Edits to a minibinder against a Flavobacteriaceae glycosyltransferase 2-like protein

The target was a glycosyltransferase 2-like domain-containing protein from Flavobacteriaceae, possibly a single domain of it.

Target sequence: MKTGIILLFFNDEKEITENYFKVFLNNRASNFCFVNNASKDKTLDKLKEIKKFNYKNISIIDIKRNKGKNAAIKAGVRYLKNNEDFNSIVYFEFSKYRKHKNPEHLLQCIDDNKKVINIISKASNRKILKNVFSLEEIIK

Starting minibinder sequence: SDAAEQAVRSLEKNFRLVKSVDSVEERQKALDLLVEYFEENIKDPEALAKVKERAQKLREEIERAAQ

All structures and binding changes described here came from computational prediction, and none was measured.

The first variant changed K to R at position 50, in the binder's third helix, where the lysine had no steady contact with the target. Put simply, the edit was predicted to leave the binder sticking just as before. The arginine made no steady contact either, so exchanging positive side chains away from the interface probably had little to act on. The starting design remained the current lead.

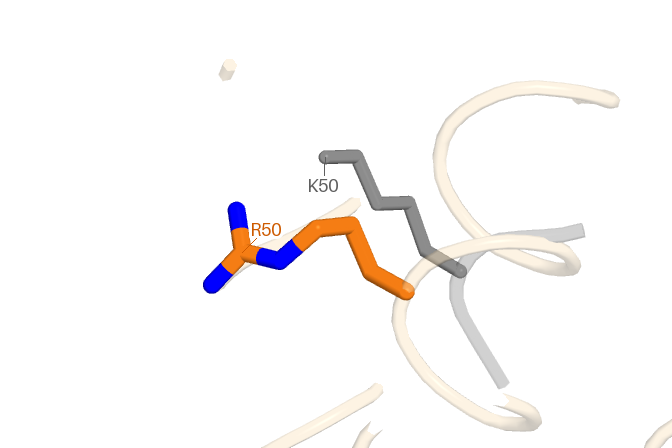
K to R at position 50, with the old side chain in gray and the new one in orange; target residues, blue in the close-ups, are too distant to be drawn here. Each close-up shows one of several predicted models, with close polar atoms joined by dashes; the text follows the consensus of the predictions, so the two can differ.

The next edit was V to L at position 21, in the loop between the binder's first two helices. The valine only grazed target I120. For the binder carrying leucine, predicted association was strongly favored over the current lead. L21 packed against target S124 and F133. Leucine is one carbon longer than valine, and that reach likely let it bury hydrophobic surface that valine had left uncovered. This variant became the current lead.

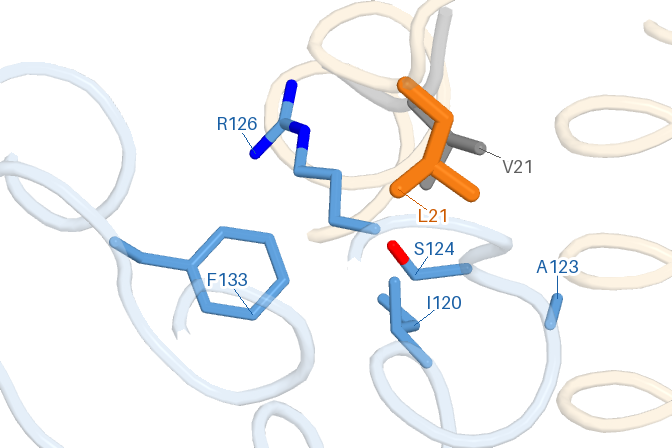
V to L at position 21, with target I120, A123, S124, R126 and F133.

Two edits followed together: L to M at position 21, and A to E at position 30 in the second helix. L21 had rested on target S124 and F133, while A30 lightly touched target I120 and A123. The computed result was much weaker binding. The variant had no reliable bound pose from which to read contacts. Glutamate may have pushed a charge against nonpolar surface, or flexible methionine may have fitted less well than leucine, but the pair could not separate these explanations. Neither edit was kept.

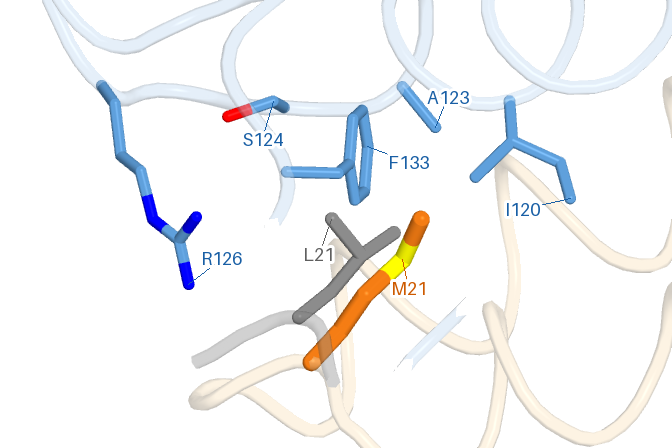
L to M at position 21, with the variant superimposed on the earlier design's pose beside target I120, A123, S124, R126 and F133.

Another pair changed N to H at position 14, in the first helix, and A to G at position 30. N14 had packed on target V116, and A30 skimmed target I120 and A123. Relative to the current lead, the pair seemed in the prediction to favor complex formation. H14 stayed on V116 and added a hydrogen bond to target N113, while G30 still only brushed I120 and A123. Binder Y37 also gained packing on V116. The histidine ring may have improved the fit, or glycine may have let the helices settle closer, so neither could take the credit alone. Both edits joined L21 in the current lead.

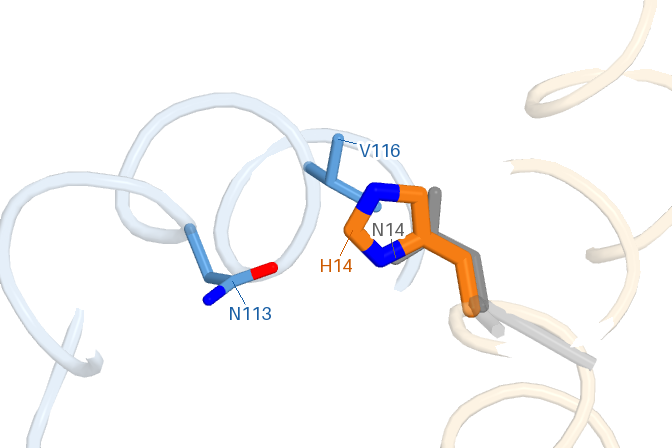
N to H at position 14, with target N113 and V116.

L to D at position 34 replaced a second-helix residue that had only glancing contact with target V116 and I120. With aspartate, the modelled binder appeared to bind about as tightly. D34 grazed target V116 and I119. Elsewhere, binder L21 regained packing on target F133, H14 lost its hydrogen bond to target N113, and Y37 came off V116. Position 34 was probably peripheral enough to tolerate a charge, although gains and losses may also have offset each other. The edit was not adopted.

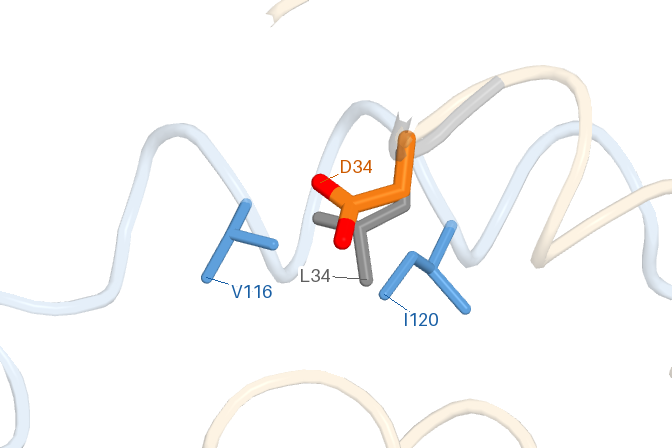
L to D at position 34, with target V116 and I120.

K to N at position 29 altered a second-helix lysine that lay against target A123. With this edit introduced, the predicted verdict for binding was no real change. The shorter asparagine hardly reached A123, which suggested that the lysine's packing there contributed little. The current lead kept K29.

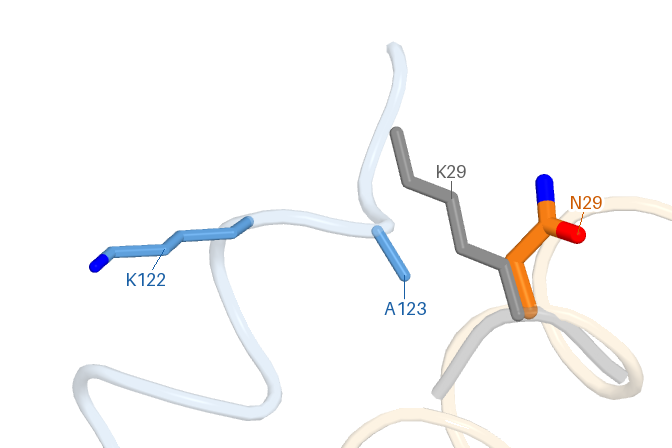
K to N at position 29, with target K122 and A123.

The next variant changed G to F at position 30, where the glycine made faint contact with target I120 and A123. Put simply, phenylalanine made the binder stick far less tightly in the prediction. The ring packed on target V116, I119 and I120. Binder K29 gained a hydrogen bond to the backbone of target K122, and Y37 picked up target K115. However, binder L17 lost target F133 and E137, and H14 lost its bond to target N113. The ring likely acted as a wedge, making contacts of its own while displacing the first helix. G30 stayed.

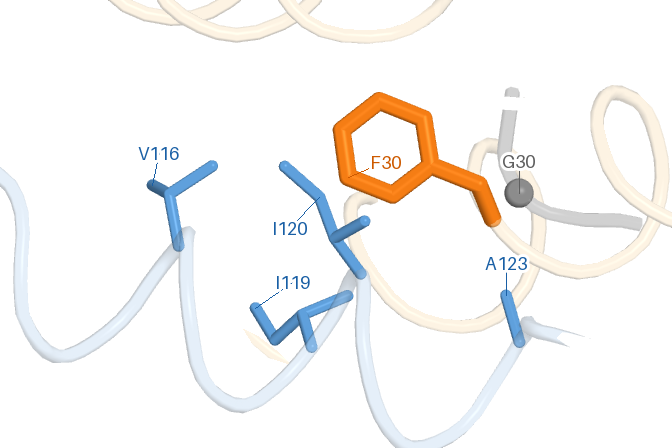
G to F at position 30, with target V116, I119, I120 and A123.

Y to W at position 37 changed an aromatic residue in the second helix that packed on target V116 and I119. For the binder carrying tryptophan, computed association was on par with the current lead. W37 covered the same residues. Either ring apparently supplied enough nonpolar surface, with no evident benefit from the larger one. Tyrosine was retained.

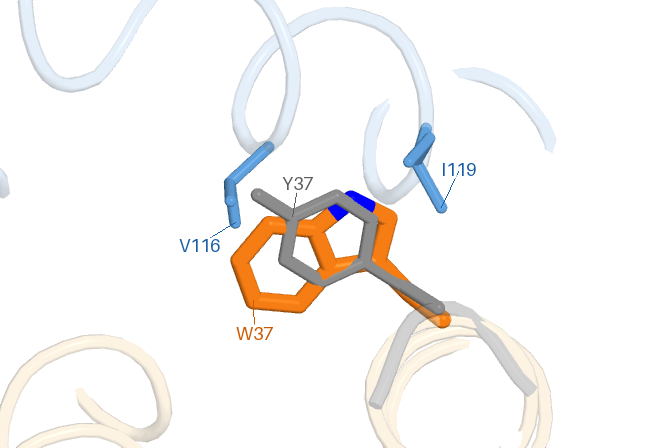
Y to W at position 37, with target V116 and I119.

L to I at position 17 altered a first-helix residue that sat against target I117, I120, F133 and E137. Computed binding was essentially unaltered. Isoleucine kept I120 and F133 but no longer packed on I117 or E137, suggesting that hydrophobic cover of the first pair mattered more. The current lead kept its leucine.

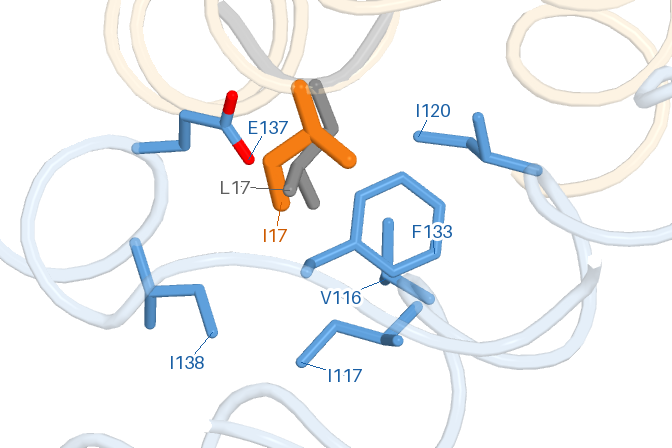
L to I at position 17, with target V116, I117, I120, F133, E137 and I138.

H to F at position 14 replaced the histidine that hydrogen-bonded to target N113 and packed on target V116. Relative to the current lead, the edit seemed to leave predicted complex formation unaffected. Phenylalanine packed on both residues, though its side chain cannot form that hydrogen bond. The bond therefore looked dispensable, at least with a ring covering the same surface. H14 remained.

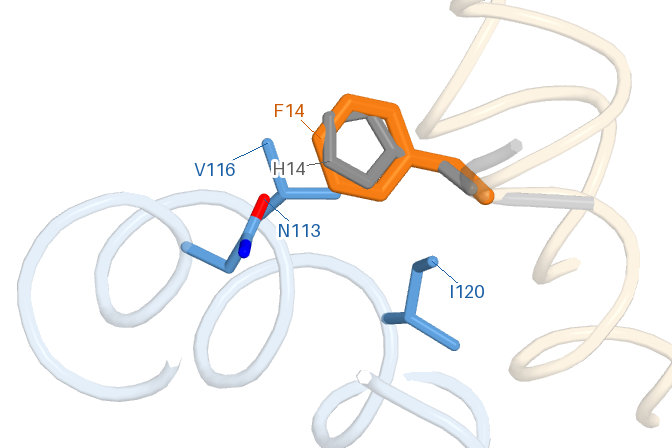
H to F at position 14, with target N113, V116 and I120.

The following edit was L to W at position 21. In the current lead, this loop leucine packed on target I120 and S124. With tryptophan, the modelled binder appeared to bind much less tightly. W21 lay on target A123 and S124 and no longer packed on I120, which binder L34 now contacted. Binder D22 lost its salt bridge to target R126, and binder E26 came off A123. The bulky ring probably could not fit where leucine had, and so disturbed the loop and its neighbors. The edit was discarded.

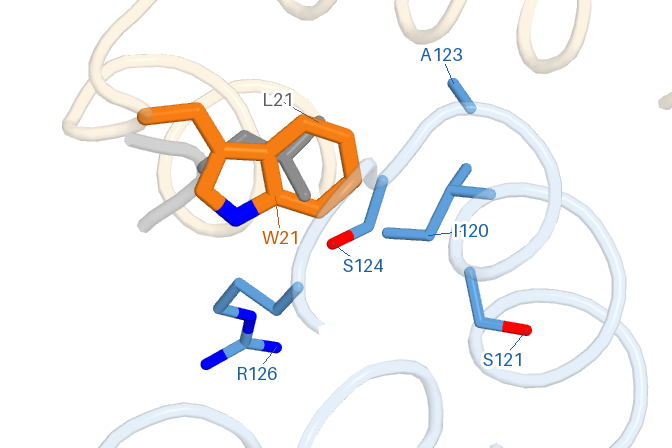
L to W at position 21, with target I120, S121, A123, S124 and R126.

E to R at position 26 reversed a charge in the second helix. The glutamate had packed on target A123, S124 and N125 and hydrogen-bonded to the backbone of N125. With arginine introduced, the predicted verdict was severe impairment. R26 still touched A123 and N125 but lost S124 and the hydrogen bond. Binder L21 gained contact with A123, and the salt bridge from binder D22 to target R126 disappeared. An arginine side chain cannot accept a hydrogen bond from a backbone amide as glutamate can, and its charge likely suited the neighborhood of R126 poorly. E26 was kept.

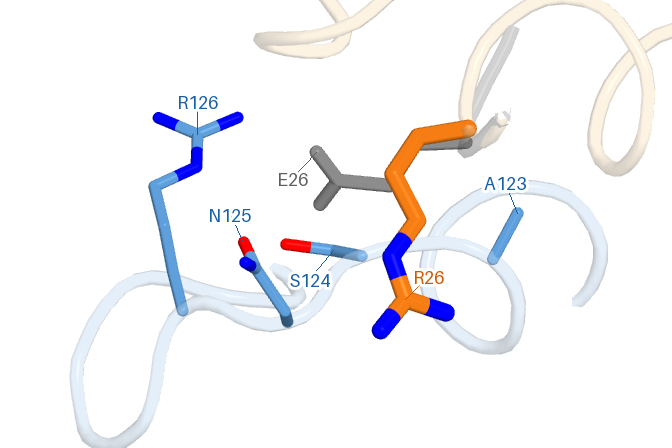
E to R at position 26, with target A123, S124, N125 and R126.

A paired variant changed K to M at position 29 and G to Y at position 30. K29 had leaned on target A123, and G30 just reached target I120 and A123. Put simply, the pair was predicted to make the binder stick much more weakly. No trustworthy pose emerged. Crowding by tyrosine was a plausible cause, given the earlier result with phenylalanine and the tolerance for asparagine at position 29, but neither edit was tested alone. The current lead was unchanged.

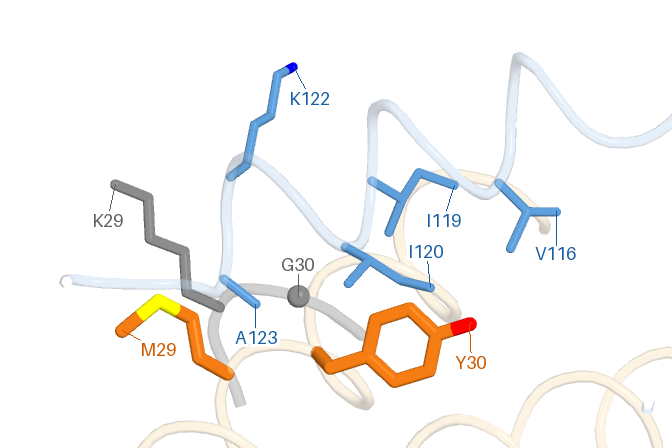
G to Y at position 30 and K to M at position 29, with target V116, I119, I120, K122 and A123.

L to V at position 17 shortened the side chain that contacted target I117, I120, F133 and E137. For the binder carrying valine, predicted association was level with the current lead. Like isoleucine, valine held on to I120 and F133, although binder L21 lost its packing on I120. A smaller hydrophobic residue apparently sufficed here, but it offered no gain and was not carried forward.

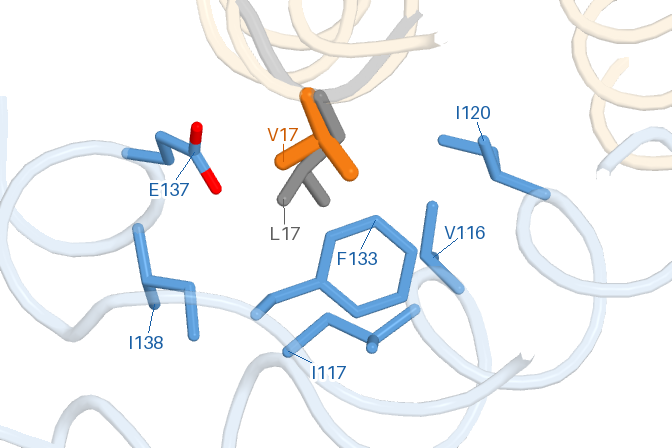
L to V at position 17, with target V116, I117, I120, F133, E137 and I138.

R to K at position 16 changed a first-helix arginine that hydrogen-bonded to the backbone of target E136 and K140 and packed on K140. The calculation gave about the same binding. Lysine kept the bond to E136, gave up K140 and packed on target E137. Either long, positive hydrogen-bond donor seemed able to serve beside these acidic residues. R16 stayed in the current lead.

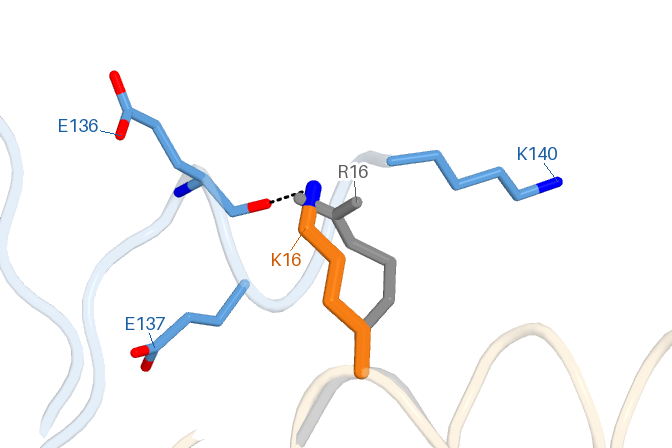
R to K at position 16, with target E136, E137 and K140.

S to R at position 20 came at the end of the first helix, where the serine packed on target E137 and made a backbone hydrogen bond to target R126. Relative to the current lead, the edit seemed to disfavor modelled complex formation. R20 formed a salt bridge with E137 and packed on it and on target F133. It also lost the hydrogen bond and brought its positive charge close to R126. That repulsion and the lost bond probably outweighed the new contacts. Serine was retained.

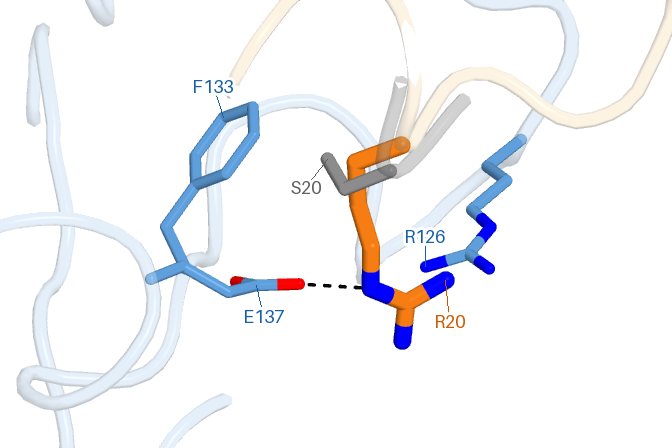
S to R at position 20, with target R126, F133 and E137.

L to E at position 17 replaced the leucine lying against target I117, I120, F133 and E137. With glutamate, the binder appeared in the prediction to bind far less tightly. E17 packed only on I117, and binder L21 lost I120. Since valine had tolerated that same loss at L21, the likelier problem was a carboxylate facing a hydrophobic patch next to the negatively charged E137. The edit was dropped.

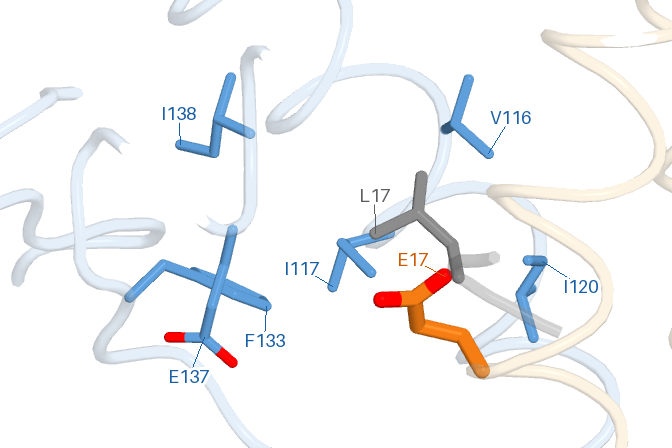
L to E at position 17, with target V116, I117, I120, F133, E137 and I138.

S to A at position 20 was combined with L to V at position 21. S20 had packed on target E137 and made a backbone hydrogen bond to target R126, while L21 packed on target I120 and S124. With both introduced, the computed verdict was a large impairment. The bound pose was too uncertain to interpret. Returning to valine undid an earlier large predicted gain and could explain much of the loss, but alanine's share was unknown. Neither edit was kept.

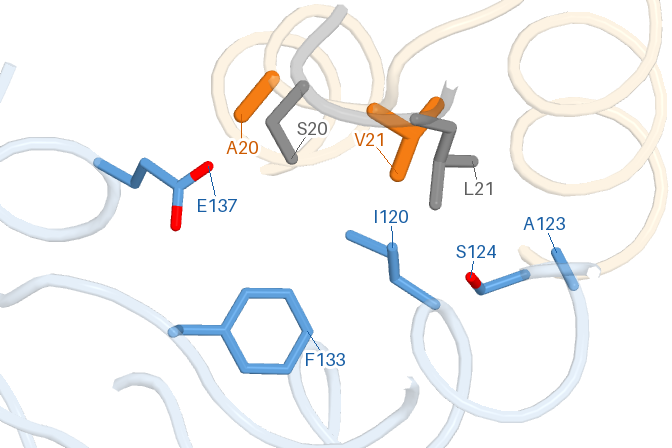
S to A at position 20 and L to V at position 21, with target I120, A123, S124, F133 and E137.

The best design overall carried V to L at position 21, N to H at position 14 and A to G at position 30. It was predicted to bind far better than the starting design, with a confidently modelled interface.

Final minibinder sequence: SDAAEQAVRSLEKHFRLVKSLDSVEERQKGLDLLVEYFEENIKDPEALAKVKERAQKLREEIERAAQ

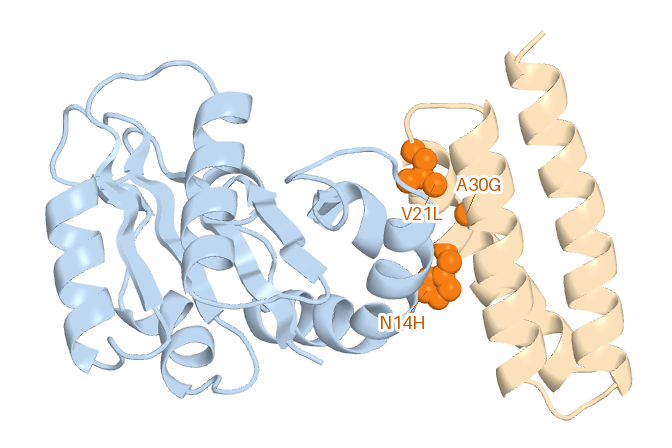
The whole final complex, with the target in pale blue, the binder in pale orange and the side chains that differ from the start as orange spheres.

The predictions favored a binder that covered the target's hydrophobic surface around I120 and F133 with modest aliphatic side chains. Binder position 17 accepted leucine, isoleucine or valine, but not glutamate, and neighboring V18 also packed on I120. Position 21 was more selective, with leucine far ahead of both the shorter valine and the bulkier tryptophan. Position 30 did best when small, as glycine or alanine, and every variant with a large residue there fared much worse.

Around target N125 and R126, the predictions favored keeping binder S20, D22 and E26 and avoiding arginine at positions 20 and 26. The D22 salt bridge vanished in two large predicted losses, though D22 itself was never edited. The edges were more forgiving: histidine or phenylalanine served at binder position 14, arginine or lysine at 16, and tyrosine or tryptophan at 37, while the single edits at 29, 34 and 50 made little difference. New contacts were no guarantee of better predicted binding when they came with crowding or a like charge nearby.